# Substitutions in a nanobody designed against an Enterococcus NTP pyrophosphohydrolase

The starting design was a nanobody that lay across a largely hydrophobic set of strands and their neighbouring loops. Its target was an Enterococcus protein annotated as a zinc-finger-containing NTP pyrophosphohydrolase, possibly a single domain of it. All structures were modelled, and every reported effect on binding came from computation rather than experiment.

Target: METRDISYTLNGVTIKVRSCGFLINDEMILVHKKKYDDFYALVGGNVKLGESTEEAIHREFGEELNISIEIKQLIWVVENFYTYDSKKVHEFMFVYLIDSNNELPTETFEMNSNIFSWFSKS

Starting nanobody: EVQLVESGGGVVQPGGSLRLSCAASGSISGINMMAWYRQAPGKQRELVALISIRGYAYSADSVKGRFTISRVNAKDTVYLQMNSLRPEDTALYYCYMVEQRGRRLEFYWGQGTLVTVSS

In silico complex, binder last:
């Protein structure tokens, strides 16, 4: 059985739903980027068809970091509009405040083709 | 680039109230979340409260029911109303902002404002 991302294009606009974690350790926020991207984002991913946003955040952290998490609260719903690969994107991001049940490296690390970093203050 | 400036800190007796303000200036996107953190002497900085641009708010258990976060988007300003203050609320209070700019994320900290709760 194949489960597909909520990612559908109509008239040149792609609709996406993402679920992301706001994970804090010692005033720093966990972020990630794909190896060749020039930007960092909150850790998370696309919500799959038939999957809740809460189920998605549990799955994404398990897949990307091999950790389990505790959801504290939905804290931010983002309507995000941008162009990617010459396509307009209309994206809904569900951001959860979370705790990790497992320890994570305190320095920048790579896992599953992503670079994970802790954003420090300026 | 965004700058955050806190104000409203001071000395207050236990049971008293204070209202902190944080004004954001510079090149601010309309897709952000603002928060208050605090750091007591010798302790790590901890999240106190946060609020999204649309008004979804969260407060840490240690301050829930006593502190209320709010924001006025037309002024790019976030407030922390602190009631029933206790000595353990003594800390340097920092304003914090997370912005979503297209696919990228930006973070900003203020300089902090000191709150002292003592008799």
């Amino acid at each position: 059985m194949e489960t597909r991302d909520i990612s559908y294009t109509l008239n040149g606009v792609t609709i996406k739903v993402r679920s992301c974690g706001f994970l804090i350790n010692d005033e720093m926020i966990l972020v990630h980027k794909k190896k060749y991207d020039d930007f960092y984002a909150l850790v998370g991913g696309n919500v799959k068809l038939g999957e809740s946003t809460e189920e998605a955040i549990h799955r994404e952290f398990g897949e990307e970091l091999n950790i389990s998490i505790e959801i504290k609260q939905l804290i931010w719903v983002v309507e995000n509009f941008y162009t990617y690969d010459s396509k307009k994107v209309h994206e809904f991001m569900f951001v959860y405040l979370i705790d990790s049940n497992n320890e994570l490296p305190t320095e920048t690390f790579e896992m599953n083709s992503n670079i994970f970093s802790w954003f420090s203050k300026s | 680039e965004v700058q955050l400036v806190e104000s409203g800190g001071g000395v207050v007796q236990p049971g008293g109230s204070l209202r902190l303000s944080c004004a954001a200036s510079g090149s601010i996107s309309g897709i952000n979340m603002m928060a208050w953190y605090r750091q007591a002497p010798g302790k790590q900085r901890e999240l106190v409260a946060l609020i999204s641009i649309r008004g979804y708010a969260y407060s840490a258990d240690s301050v829930k029911g006593r502190f209320t976060i709010s924001r006025v988007n037309a002024k790019d300003t976030v407030y922390l109303q602190m009631n029933s203050l206790r000595p353990e609320d003594t800390a340097l209070y920092y304003c914090y902002m997370v912005e979503q700019r297209g696919r990228r994320l930006e973070f900003y900290w203020g300089q902090g404002t000191l709150v002292t709760v003592s008799s």

Residues are numbered sequentially along each chain, not by an antibody scheme. CDR1 and CDR2 covered the target strand around Ile75 and Trp76, while CDR3 stretched from the target's Phe22 and Phe119 to its Phe39 and Tyr82. Every substitution was made in the nanobody, and each mutant was built on and compared with the best design so far, the incumbent.

1. Tyrosine in place of Gly102 was predicted to destabilize the complex greatly. The backbone of this CDR3 glycine had hydrogen-bonded to target Asn80. The ring may have been hard to accommodate, but the mutant could not be placed reliably enough to tell.

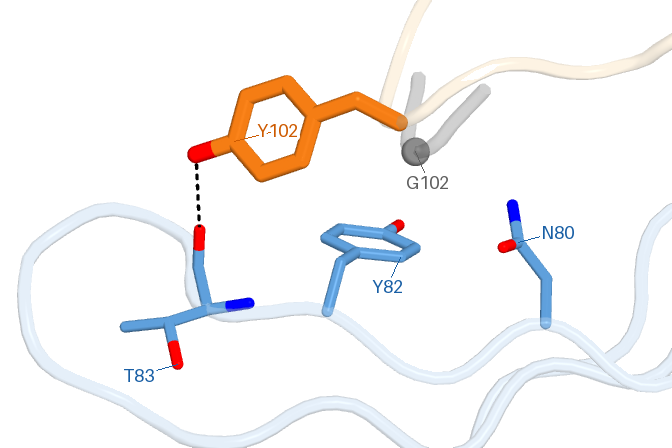
Tyrosine in place of Gly102 near target Asn80 and Tyr82, with the old side chain gray, the new one orange and target residues blue. Each close-up shows one of several predicted models, with close polar atoms joined by dashes; the text follows the consensus of the predictions, so the two can differ.

2. With threonine in place of Tyr58, a large destabilization was predicted. The CDR2 tyrosine had rested against target Gln73 and Leu97, a span that the short threonine probably could not cover. No dependable binding arrangement emerged.

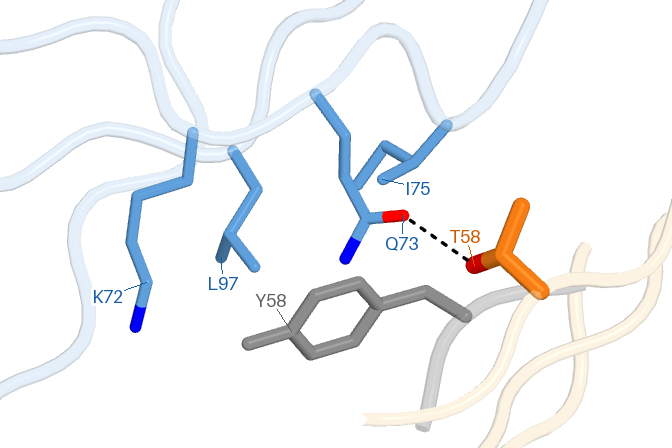
Threonine in place of Tyr58, with target Gln73 and Leu97.

3. Aspartate in place of Asn32, arginine in place of Gln100 and asparagine in place of Phe107 were together predicted to destabilize the complex severely. The original residues had respectively grazed target Trp76, met Met93, and lain against Ile29, Val31 and Phe119. New charges beside nonpolar groups may have been costly, but the mutant's placement was uncertain and no single substitution could be blamed.

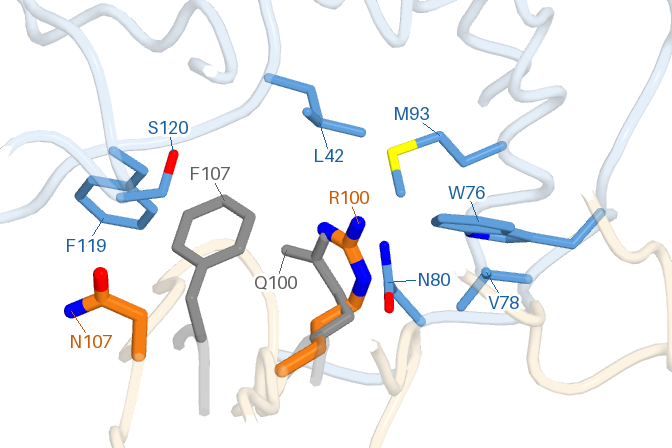
Arginine in place of Gln100 and asparagine in place of Phe107, with target Met93 and Phe119.

4. Serine in place of Arg54 was predicted to stabilize the complex, and this mutant became the incumbent. A salt bridge to target Glu79 gave way to a hydrogen bond with the backbone of Val77, and nanobody Tyr56 gained contact with target Leu74. The small hydroxyl side chain plausibly let CDR2 settle closer to the strand.

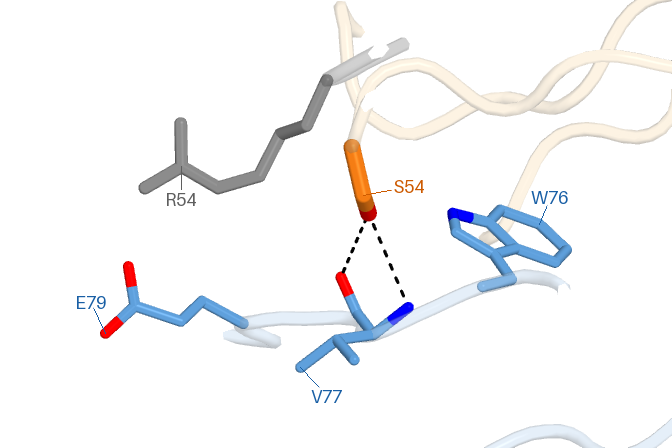
Serine in place of Arg54, with target Val77 and Glu79.

5. Phenylalanine in place of Tyr56 left predicted stability essentially unchanged and was not retained. Either ring lay against target Leu74, Ile75 and Val77, suggesting that the hydroxyl contributed little.

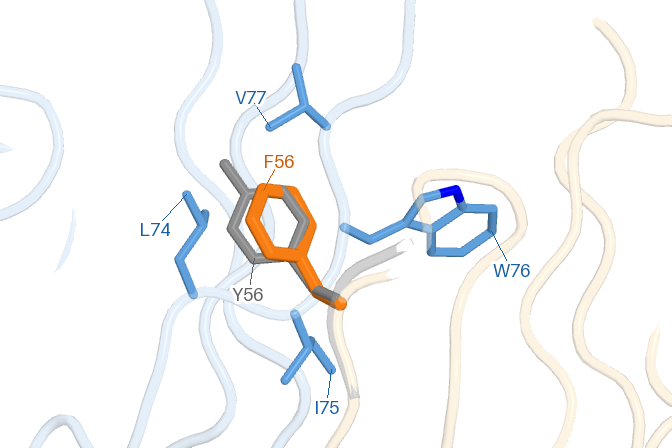
Phenylalanine in place of Tyr56, with target Leu74, Ile75 and Val77.

6. The next mutant combined phenylalanine in place of Tyr56, leucine in place of Val98 and glutamate in place of Phe107. It was predicted to stabilize the complex greatly, and all three were carried forward. Phe56 kept target Leu74 and Ile75 but left Val77. In CDR3, Leu98 kept target Phe22 and exchanged Trp76 for Phe119, while Glu107 gave up Ile29 and Lys121, stayed against Phe119 and hydrogen-bonded to the Ser120 backbone. The framework also shifted: Arg45 lost its salt bridge to target Glu27, and Tyr37 and Gln44 formed hydrogen bonds with target Ser120 and Asp26, respectively. Since Phe56 alone had been neutral, the gain probably involved CDR3, although its two substitutions could not be separated.

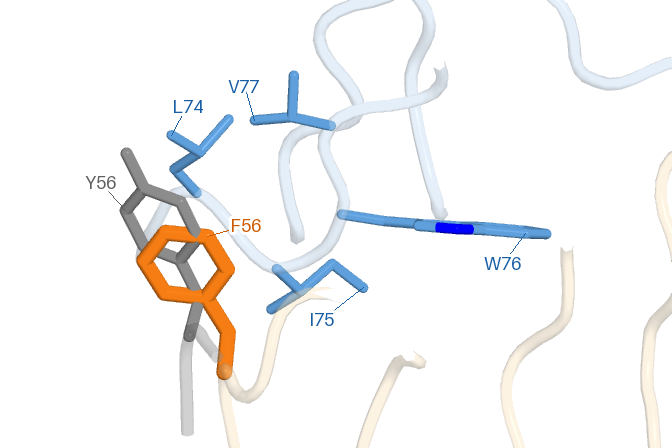
Phenylalanine in place of Tyr56, with target Leu74 through Val77.

7. Leucine in place of Glu106 made no appreciable difference to predicted stability, and the incumbent stood. Both side chains only brushed target Phe119, so the added hydrophobicity apparently had little to act on.

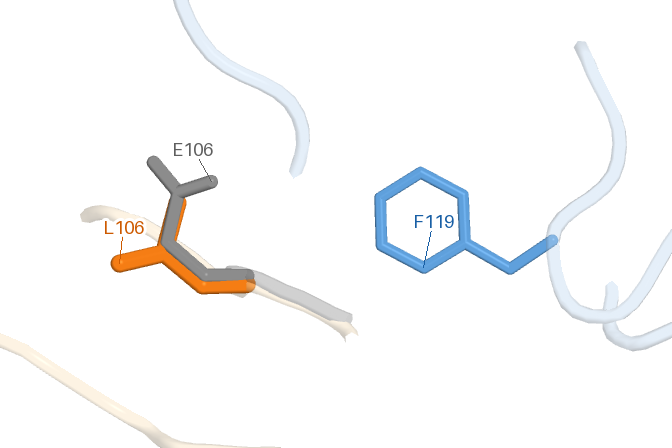
Leucine in place of Glu106, with target Phe119.

8. Lysine in place of Arg103 was also neutral in the prediction and was not adopted. It lay among target Phe39, Tyr82 and Tyr84 just as arginine had. Both offer a long aliphatic stem and a positive tip, features that generally suit aromatic surroundings.

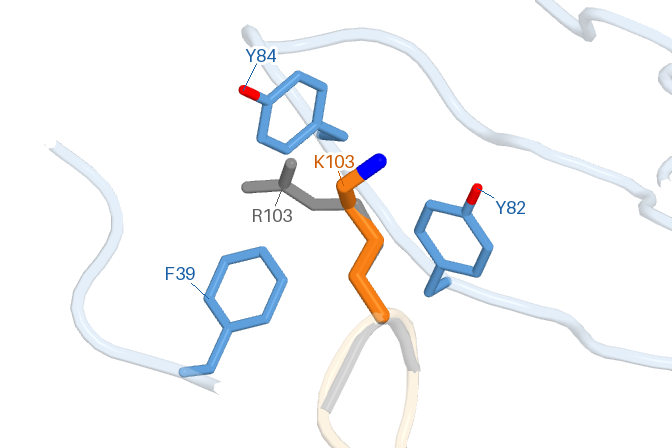
Lysine in place of Arg103, with target Phe39, Tyr82 and Tyr84.

9. Glycine in place of Ser54, tyrosine in place of Gly102 and glycine in place of Glu107 were jointly predicted to cause a large destabilization. Tyr102 kept the backbone hydrogen bond to target Asn80 and added contact with Tyr82. The new glycines, however, forfeited the hydrogen bonds to the target backbone at Val77 and Ser120, and those made by framework Tyr37 and Gln44 disappeared too. These losses offered one explanation, but Tyr102 had been unfavorable alone and may have shared the cost.

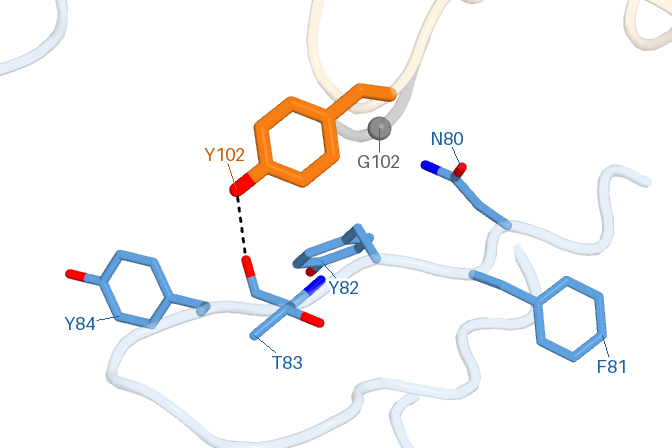
Tyrosine in place of Gly102, with target Asn80, Tyr82 and Tyr84.

10. Methionine in place of each of Leu50, Leu98 and Leu105 was predicted to destabilize the complex markedly. Met50 kept target Phe22 but lost Ile75, Met98 added Ile29, and Met105 reproduced the leucine's contacts. Nanobody Ala57 also lost its backbone hydrogen bond to target Gln73. Branched leucines may have fitted better than flexible methionines, though these modest contact changes did not identify a cause.

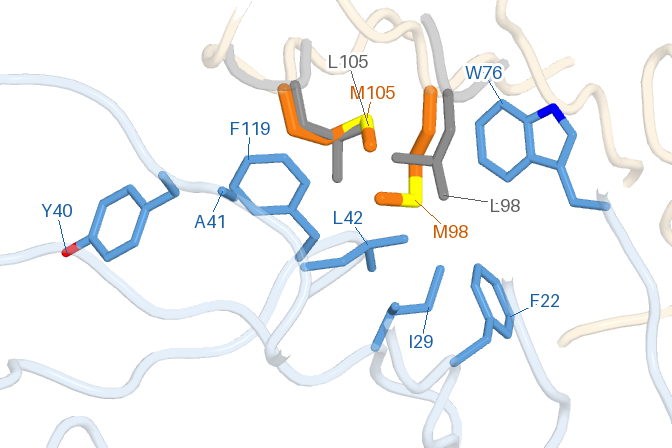
Methionine in place of Leu98 and Leu105, with target Phe22, Leu42, Trp76 and Phe119.

11. With glutamine in place of Glu107, predicted stability held level and the incumbent remained. The amide preserved both the contact with target Phe119 and the hydrogen bond to the Ser120 backbone, implying that reach and hydrogen bonding mattered more than charge.

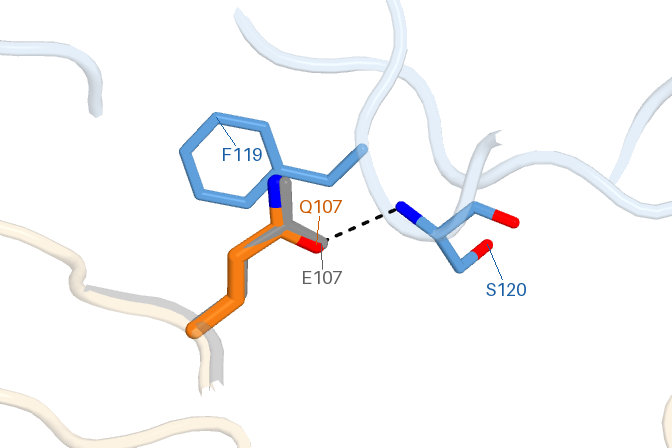
Glutamine in place of Glu107, with target Phe119 and Ser120.

12. Lysine in place of Gly102 was predicted neither to stabilize nor to destabilize the complex, and was set aside. The backbone hydrogen bond to target Asn80 persisted, and the side chain reached Tyr82. Glycine thus appeared dispensable, with a flexible chain perhaps easier to accommodate than a ring.

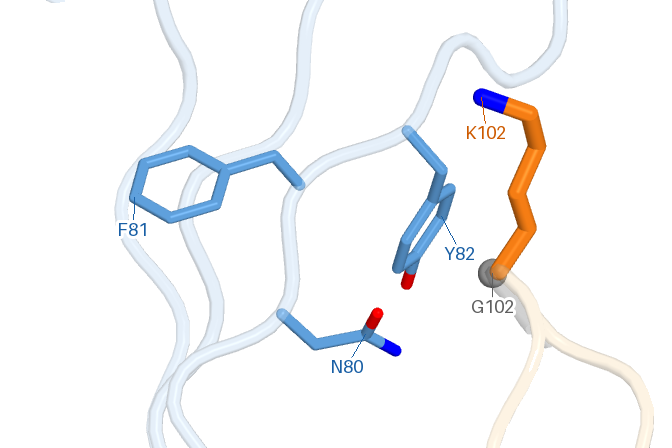
Lysine in place of Gly102, with target Asn80 and Tyr82.

13. Lysine in place of Arg104 had no clear predicted effect, so arginine stayed. Lysine kept the contact with target Phe39 but lost the salt bridge and hydrogen bond to Asp38. Those polar interactions presumably gained little over contact with water.

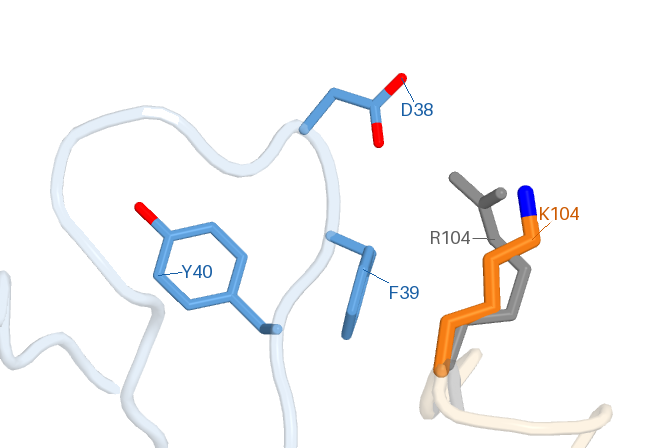
Lysine in place of Arg104, with target Asp38 and Phe39.

14. For tryptophan in place of Leu105, the prediction was a severe destabilization. The backbone pairing with target Tyr40 survived, as did contact with Leu42 and Trp76. The indole reached Tyr40, Ala41 and Met93 but left Phe119, while nanobody Gln100 lost contact with target Trp76 and Met93. The larger side chain seemed to have crowded out its neighbour.

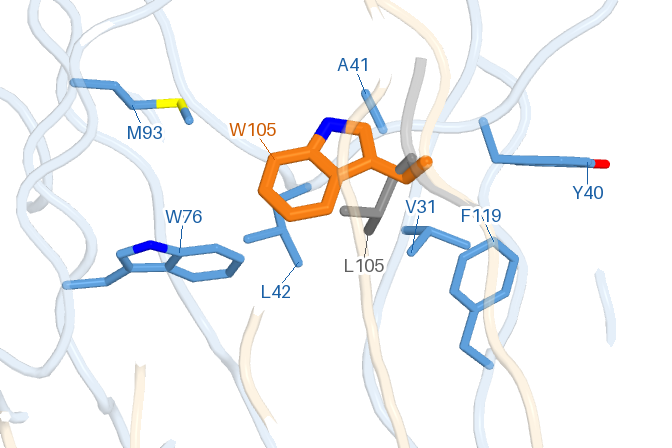
Tryptophan in place of Leu105, with target Tyr40, Leu42, Trp76, Met93 and Phe119.

15. Tyrosine in place of Phe56, glutamate in place of Leu98 and leucine in place of Gln100 were predicted to destabilize the complex greatly, and the mutant could not be positioned with confidence. Tyrosine had earlier been interchangeable with phenylalanine, which cast suspicion on the other substitutions. A carboxylate by target Phe22 and Phe119 would be costly to bury, but losing glutamine beside Trp76 and Met93 could also have mattered.

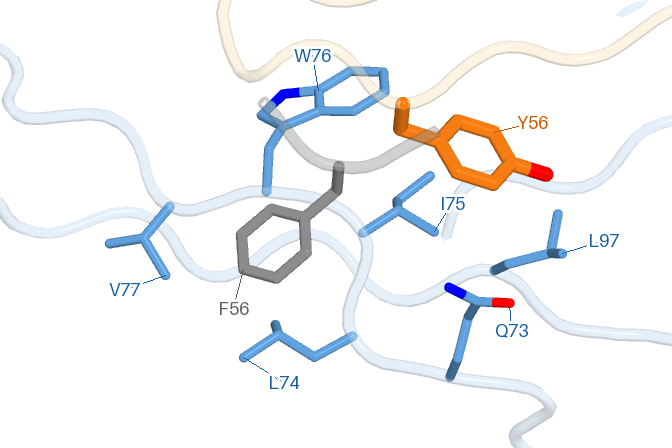
Tyrosine in place of Phe56, with target Leu74, Ile75 and Val77.

16. Serine in place of Ile53 brought a predicted stabilization and became part of the incumbent. Isoleucine had only skimmed target Trp76, whereas serine hydrogen-bonded to it, and neighbouring Ser54 gained packing against target Val77. A small polar group apparently served this CDR2 position better than an underused hydrophobic one.

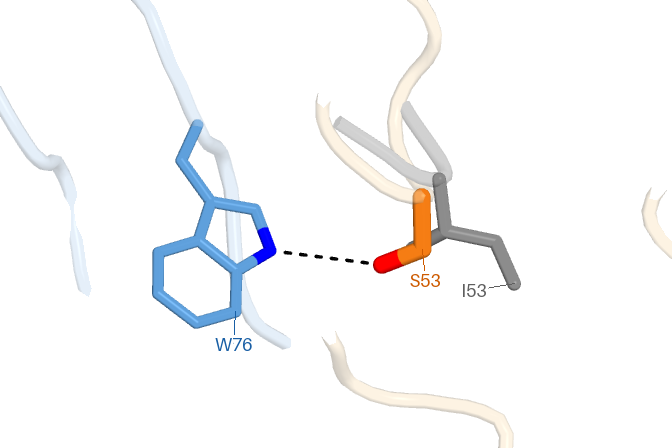
Serine in place of Ile53, with target Trp76.

17. Valine in place of Phe56 left the complex about as stable in the prediction and was not kept. Valine retained target Ile75 but not Leu74, and nanobody Ala57 lost its hydrogen bond to target Gln73. Neither the ring nor that bond therefore seemed essential.

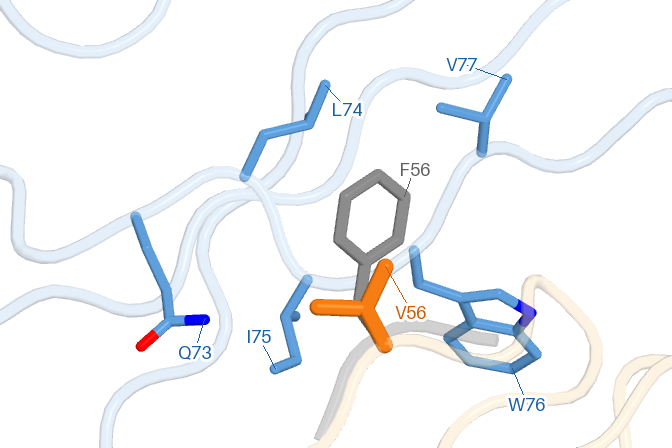
Valine in place of Phe56, with target Gln73, Leu74 and Ile75.

The best design overall was mutant 16, carrying Ser53, Ser54, Phe56, Leu98 and Glu107. It was predicted to form a far more stable complex than the starting nanobody, with a confidently modelled interface.

Final nanobody: EVQLVESGGGVVQPGGSLRLSCAASGSISGINMMAWYRQAPGKQRELVALISSSGFAYSADSVKGRFTISRVNAKDTVYLQMNSLRPEDTALYYCYMLEQRGRRLEEYWGQGTLVTVSS

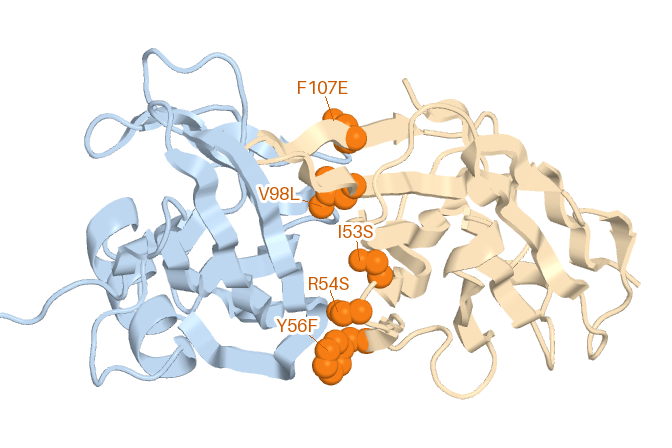
The final complex, with the target pale blue, the nanobody pale orange and side chains differing from the start as orange spheres.

Taken together, the predictions favored a binder that covered the target's Phe22, Ile75, Trp76 and Phe119 with moderately sized hydrophobic side chains, supplied here by Met33 and by leucines at 50, 98 and 105. Around that core they favored hydrogen bonding: serines at binder positions 53 and 54 for target Trp76 and the Val77 backbone, and glutamate or glutamine at 107 for the Ser120 backbone. Binder Tyr58 was best kept against target Leu97, and the main chain at 102 and 105 engaged target Asn80 and Tyr40. Arginine and lysine served equally at binder positions 103 and 104, position 56 accepted a ring or valine, and 106 accepted glutamate or leucine. The predictions disfavored tyrosine at 102, tryptophan at 105 and threonine at 58. Less certainly, because these were tried only in combinations, they argued against glycine at 54 or 107, charge at 98 or 100, and wholesale replacement of the core leucines by methionine.